Designing a nanobody against P53 and DNA damage-regulated protein

Our target is the P53 and DNA damage-regulated protein of Anaeramoeba flamelloides, or possibly one domain of it. The site spans strands, the loop joining them and neighbouring helices. Every structure and outcome here is a computed prediction, and none has been measured.

The target sequence: MDPKVKNYLCNIEQLAEEVLTEKQQIIDFDKKRQSNHESLAKLTKKKKLLENNRKIWLCLGDFFMKVESKKAVELIKTDQKQFDSEIKNLNTSIKKKSQEIFKLQGKANLVAGFNLKPIDQNITRPLKLDK

The starting nanobody: EVQLVESGGGLVQPGGSLRLSCAASGGTLRDAAVGWFRQAPGKEREFVAAIVNSNAATAYADSVKGRFTISADNSKNTAYLQMNSLKPEDTAVYYCAKGSDDYRLDWGQGTLVTVSS

Modelled complex:
Amino acid sequence: MDPKVKNYLCNIEQLAEEVLTEKQQIIDFDKKRQSNHESLAKLTKKKKLLENNRKIWLCLGDFFMKVESKKAVELIKTDQKQFDSEIKNLNTSIKKKSQEIFKLQGKANLVAGFNLKPIDQNITRPLKLDK
Amino acid sequence: EVQLVESGGGLVQPGGSLRLSCAASGGTLRDAAVGWFRQAPGKEREFVAAIVNSNAATAYADSVKGRFTISADNSKNTAYLQMNSLKPEDTAVYYCAKGSDDYRLDWGQGTLVTVSS
Repeated sequence: MDPKVKNYLCNIEQLAEEVLTEKQQIIDFDKKRQSNHESLAKLTKKKKLLENNRKIWLCLGDFFMKVESKKAVELIKTDQKQFDSEIKNLNTSIKKKSQEIFKLQGKANLVAGFNLKPIDQNITRPLKLDK
Repeated sequence: EVQLVESGGGLVQPGGSLRLSCAASGGTLRDAAVGWFRQAPGKEREFVAAIVNSNAATAYADSVKGRFTISADNSKNTAYLQMNSLKPEDTAVYYCAKGSDDYRLDWGQGTLVTVSS
């Protein structure tokens, strides 16, 4: 195999693995975003809790904390913004890597075809290509 | 949804011991924070103890440090609260809680502990 083609294929494989990893990261962030959306919905339905700003017990990472209900809403909304941003960044990264994969596939195909098929150019002479 | 069932409450004399259990079903405690809370009549629910199952880190309310020990057995999907040197002020309904990634707590139904002569 031509060393240039081998290099193109290795780069394609690495980019493809990165794309799959980033797609899994999006799935993981989206699961957290959906879970937080449900928690926010349940919390905002408790109108008297919010109006009186009563303290509630939450799990923040690995800690149980008693926080004001309005602060709890703010914390969840902040996390939602962070998840949105992370997903947006991953989607942009996947788009860029996917475009590079297509570019490298084109280069590999041209080199492979050139090395495999340039033998007899006389066959192309009978074709008259008019515009 | 995770369901938590507490057991092991009862009547005990001051200085006595009880062991509470919190069995989980419909989900796992394995990668969760698990806590014990208690609520005496006319009072707000208060924190007692917590364990982070992934690394066994524990935390205790000052009022129970040295007397209570939280533990977990992931093979049985159960958390425990060993309560020693019980005092009348420990009388309360004890609740198990599991933390979730969505900040929400899943609560059990509670088990009554009465410390009285």

Numbering runs sequentially along each chain, without an antibody scheme. At the start, the binder's framework residues F37 and F47 lie against target W57, while its CDR3 loop reaches across strand and helices. Each round applies one or more replacements to the running best.

We begin with A33L, N55R and Y103R. A33, in CDR1, rests on target D62 and F64, and N55, in CDR2, has no steady partner. Y103, in CDR3, sits against target L58, L60, I76 and D79, hydrogen bonds to D79 and pairs backbones with C59. So here's the deal with this variant: it is predicted to bind far worse. No reliable pose emerges. Arginine may suit those largely nonpolar neighbours poorly, but the three replacements cannot be separated.

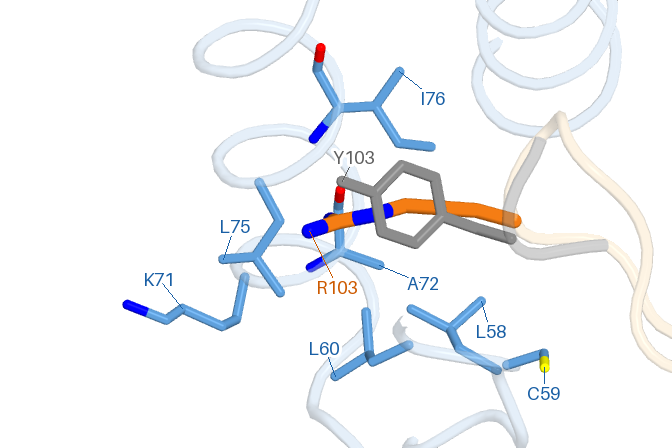
Y103R is laid onto the earlier pose, with the old side chain gray, the new one orange and target residues, including L58, L60 and I76, blue. Here and below, any dashes link polar atoms that lie close in one sampled model; some don't hold up in repeat predictions, and the text doesn't count them.

Next, A33G removes the methyl group that meets target D62 and F64. This weakens predicted binding. Glycine hardly reaches either residue, so even that small nonpolar contact seems useful.

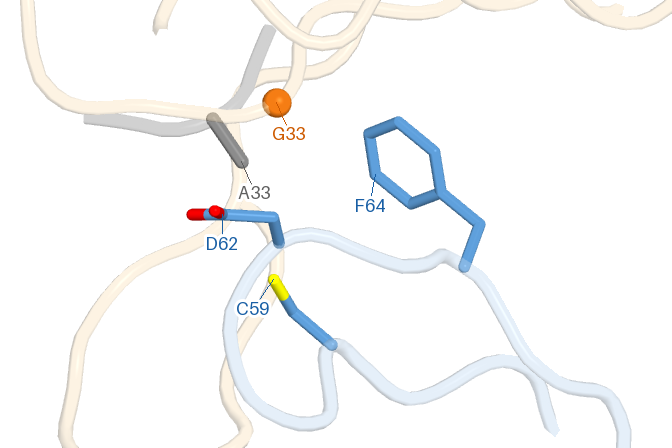
A33G is shown with target C59, D62 and F64.

V52Y changes a CDR2 valine that leans on target D62. The predicted consequence is roughly preserved binding, and we keep valine. Tyrosine adds contact with target F63 and F64, including a hydrogen bond to the F64 backbone, and binder S54 bonds to target D62. However, binder A33 loses target D62, and binder D102 loses its backbone bond to target S39. Gains and losses may cancel.

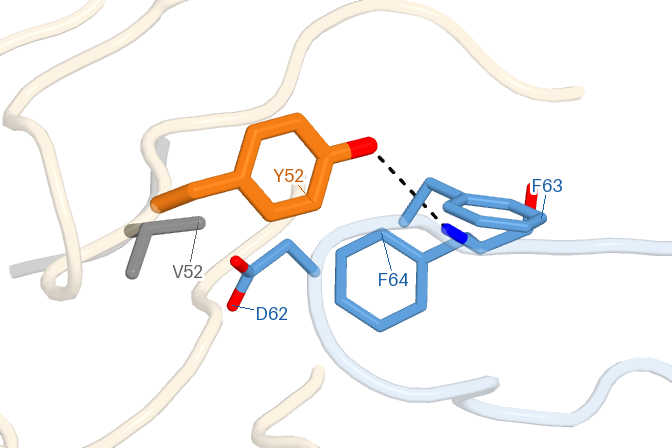
V52Y is shown with target D62, F63 and F64.

R104T replaces a CDR3 arginine that sits near another positive charge, target K42. This variant is expected to bind about the same, and is set aside. Threonine rests against target S39. Apparently, removing the like charge is not enough by itself.

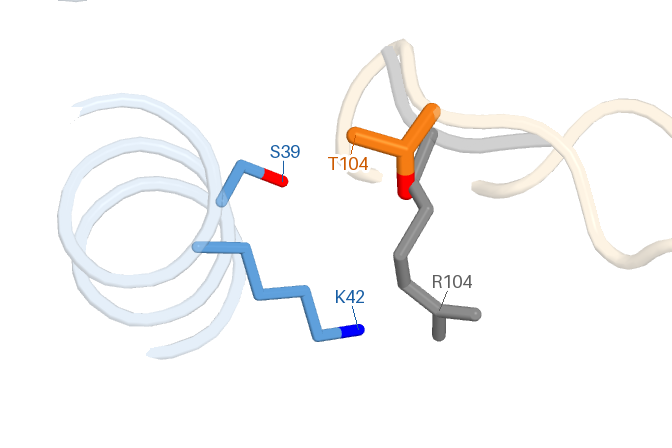
R104T is shown with target S39 and K42.

Now take A50S, D101E and Y103S. A50, in CDR2, touches target F64, D101, in CDR3, grazes target N36, and Y103 lies between the target's strand and helix. Together the replacements weaken modelled binding. S50 still meets target F64 and E101 reaches target K32, but S103 keeps only its backbone pairing with target C59. Binder D102 also loses its backbone bond to target S39. The missing ring is a plausible cause, though it is not isolated here.

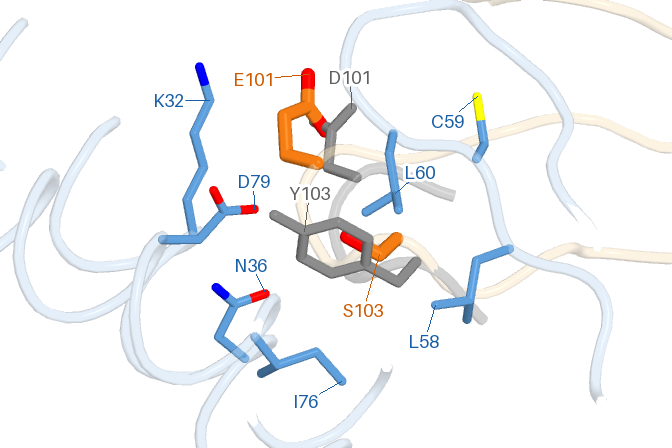
Y103S and D101E appear with target residues including K32, N36, C59 and D79.

G35N adds a side chain to a CDR1 glycine that just brushes target F64. The predicted consequence is greatly weakened binding. With no dependable pose to inspect, we can only suspect that asparagine lacks room.

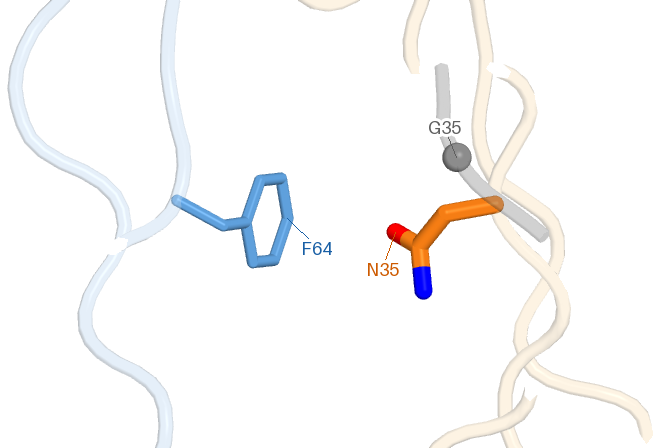
G35N is shown with target F64.

The next round combines V52E, Y103R and R104H, at positions facing target D62, the patch around L58 and D79, and K42, respectively. Here's the deal: this variant is predicted to bind far worse. Its placement is uncertain. Glutamate could repel target D62, and losing the tyrosine could matter too.

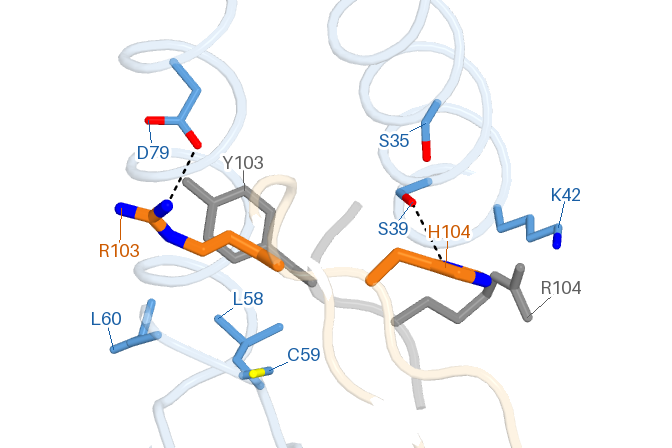
Y103R and R104H appear with target residues including S39, K42, L58 and D79.

Then come A33L, D102G and R104L. A33 touches target D62 and F64, D102 hydrogen bonds to target S35 and S39, and R104 lies near target K42. The combination strengthens predicted binding and becomes the running best. L33 covers target C59, D62, F63 and F64, while L104 lies along the target helix at S39, K42 and L43. G102 makes only light contact, and binder F47 gains target F64. Broader nonpolar packing probably outweighs the lost aspartate bonds, although no single replacement can take the credit. We also learn that leucine can fit at 33, which shifts suspicion in the first round toward its companions.

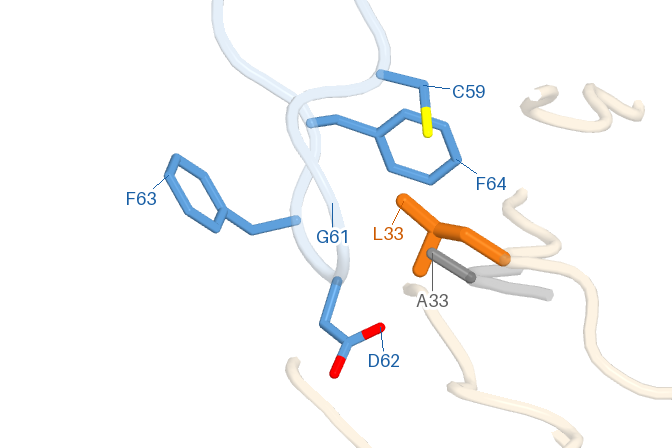
A33L is shown with target C59, G61, D62, F63 and F64.

From this design we try L33Y, Y103M and L104V. The leucines hold the contacts just described, and Y103 now also touches target N36. The computed consequence is much weaker binding, with no trustworthy pose. Tyrosine may be too bulky at 33, methionine lacks the ring and hydroxyl, and valine has less reach, so any could contribute.

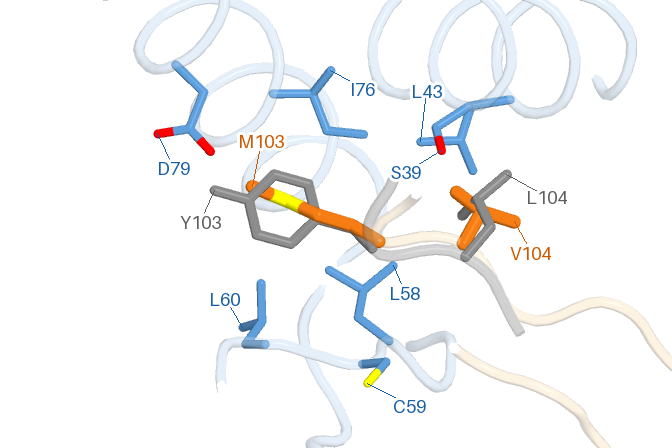
Y103M and L104V appear with target residues including S39, L43, L58 and D79.

Next are G35N, G99T and Y103Q. G35 skims target F64, G99, in CDR3, skims target C59 and F64, and Y103 occupies its patch beside target D79. This variant is expected to bind far worse. It finds no convincing placement. G35N alone did similar damage to the starting design, so we learn little about the other two.

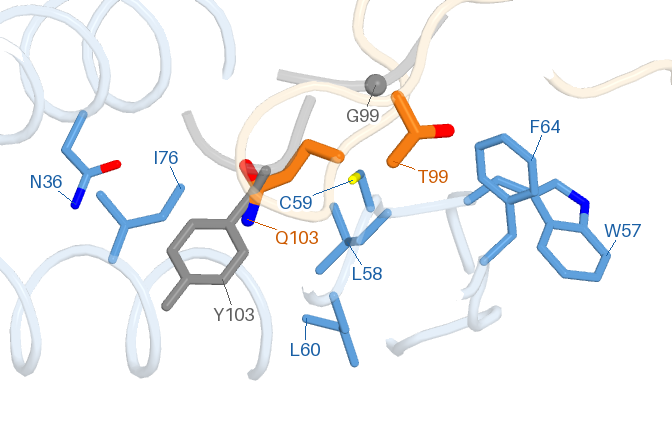
Y103Q and G99T are laid onto the earlier pose, near target residues including L58, C59, F64 and I76.

G99Q changes only that CDR3 glycine, with its faint contact to target C59 and F64. It weakens predicted binding. Yet glutamine settles against target C59, and binder G102 gains a backbone hydrogen bond to target S35. The contacts do not explain the loss; perhaps the loop prefers a shape that glycine adopts more easily.

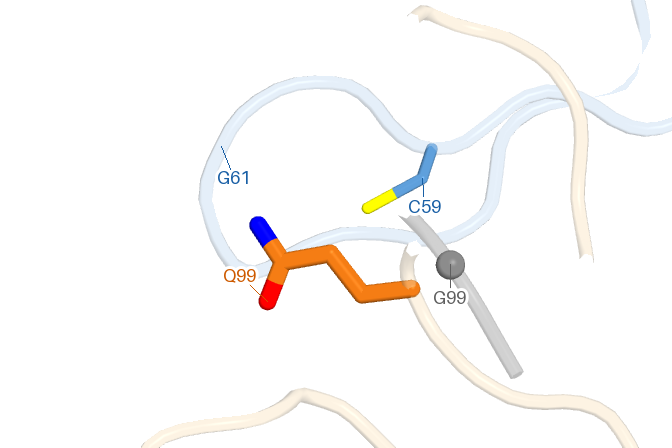
G99Q is shown with target C59 and G61.

L105P replaces a CDR3 leucine nestled among target W57, L58, C59 and F64. The predicted consequence is sharply weakened binding, and the complex has no well-defined arrangement. Proline is shorter and restricts the backbone, so it may both remove packing and distort the loop.

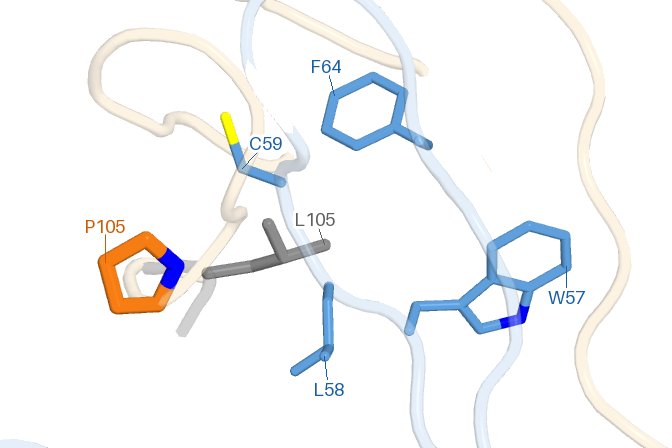
L105P is laid onto the earlier pose beside target W57, L58, C59 and F64.

Y103F removes just the hydroxyl from the tyrosine that touches target N36, L58, L60 and I76 and bonds to C59 and D79. So here's the deal with Y103F: it is predicted to bind far worse. The pose shifts, leaving the ring against target I56, L58, A72 and I76. Binder G102 takes over the pairing with target C59, and binder D101 bonds to target S35 and N36. Meanwhile, binder L33 loses target D62 and F63, and binder F47 loses target W57. The hydroxyl's bond to D79 probably helps hold the whole interface in register.

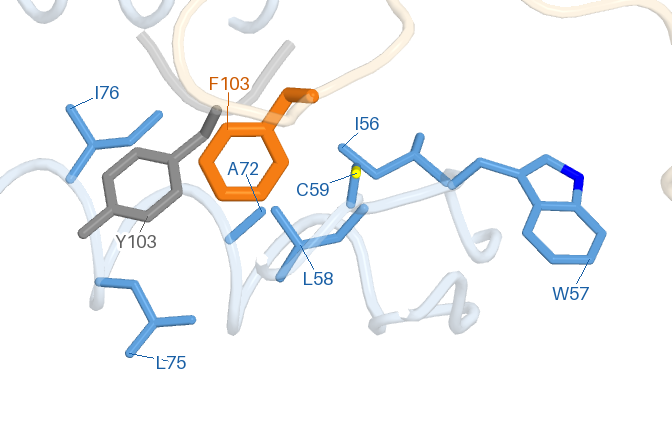
Y103F appears with target residues including I56, L58, A72 and I76.

Now D101E and G102I accompany Y103F. In the running best, D101 touches target K32, G102 lightly meets target S35, N36 and S39, and Y103 bonds to target D79. The trio greatly weakens modelled binding and yields no reliable pose. The added replacements fail to rescue phenylalanine, and isoleucine may crowd the helix.

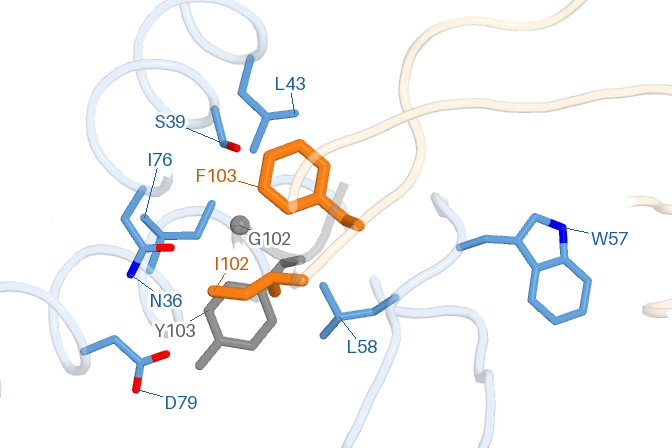
Y103F and G102I appear with target residues including N36, S39, L58 and D79.

Y103L puts leucine in place of the ring lying among target L58, L60, I76 and D79. The expected consequence is far weaker binding, again without a settled pose. Nonpolar character alone seems insufficient where the target offers both hydrophobic side chains and a carboxylate.

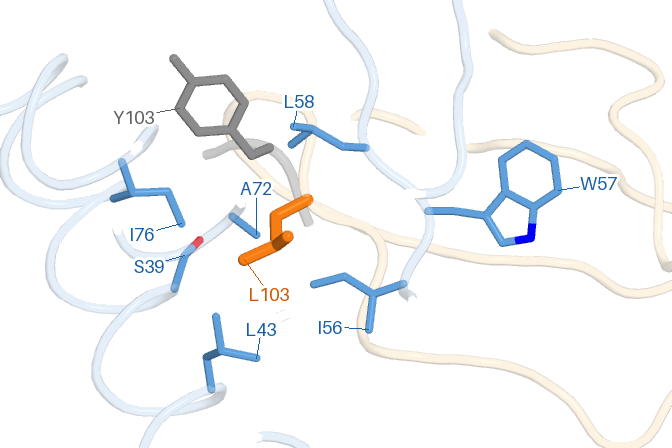
Y103L appears with target residues including I56, L58, A72 and I76.

V52R returns to the CDR2 valine resting on target D62. This variant is predicted to bind better, and it becomes the running best. Arginine keeps that contact, forms a salt bridge with D62 and hydrogen bonds to the backbone of target G61. Binder W107 also gains contact with target W57. A long, positive side chain likely complements this acidic loop in a way that neutral tyrosine, tried in the starting design, cannot.

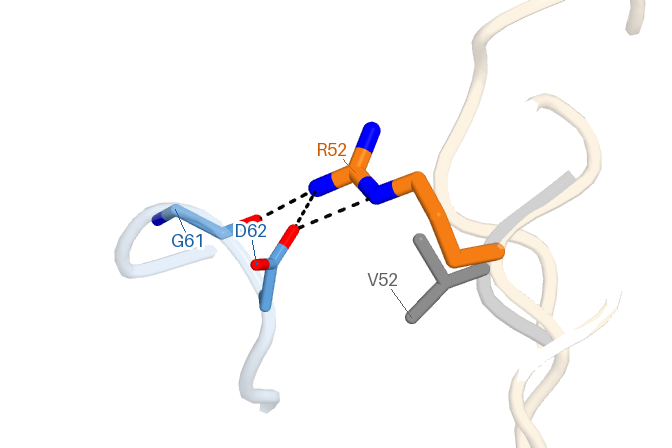
V52R is shown with target G61 and D62.

With R52 in place, L104Y changes the leucine lying along target S39, K42 and L43. It weakens predicted binding. Tyrosine still touches S39 and K42 and makes a backbone hydrogen bond to S39, but it loses L43, and binder G102 loses its own backbone bond to S39. Leucine's shape probably fits this helix face better.

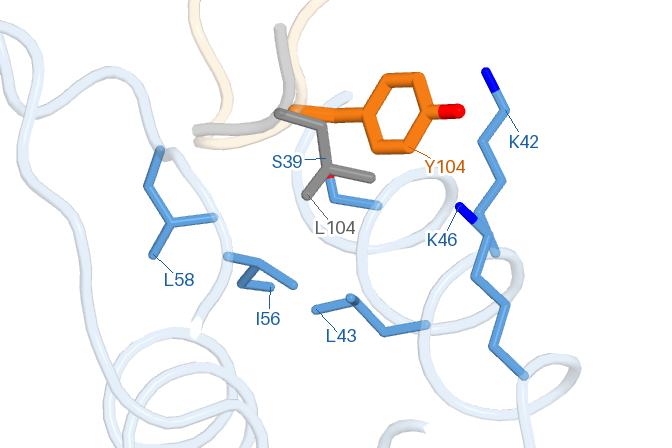
L104Y appears with target residues including S39, K42 and L43.

The overall best therefore carries A33L, V52R, D102G and R104L. It is predicted to bind far better than the start, though its modelled interface is only moderately certain.

Its sequence: EVQLVESGGGLVQPGGSLRLSCAASGGTLRDALVGWFRQAPGKEREFVAAIRNSNAATAYADSVKGRFTISADNSKNTAYLQMNSLKPEDTAVYYCAKGSDGYLLDWGQGTLVTVSS

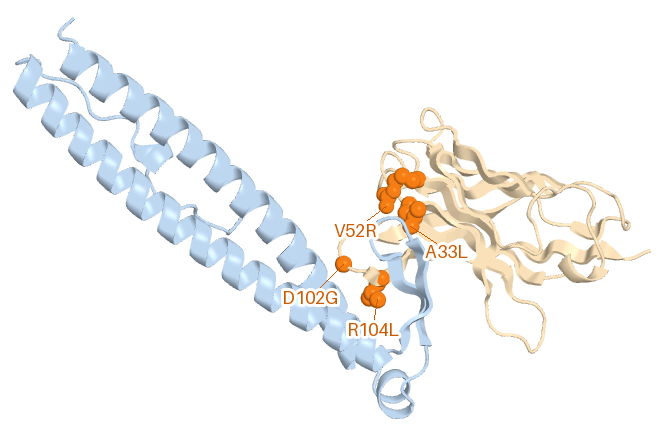
The final complex shows the target in pale blue and the binder in pale orange, with side chains that differ from the start as orange spheres.

So what does this target want? The predictions favor tyrosine at binder position 103, with its ring against target L58, L60 and I76, its hydroxyl at D79 and its backbone paired with C59. They favor nonpolar cover for the strand surface around target W57 and F64, supplied by binder L33, F37, F47, A50, L105 and W107. Opposite charges flank that surface, with binder R52 meeting target D62 and binder E44, never varied, meeting target K66. Along the target helix at S39 to L43, they favor binder L104 beside G102, remembering that these arrived together with L33.

The predictions argue against replacing binder Y103, even with phenylalanine, and against glycine at 33, tyrosine at 104 or proline at 105. They also favor keeping the binder's glycines at 35 and 99, where light contact with the target need not mean that a larger side chain will help.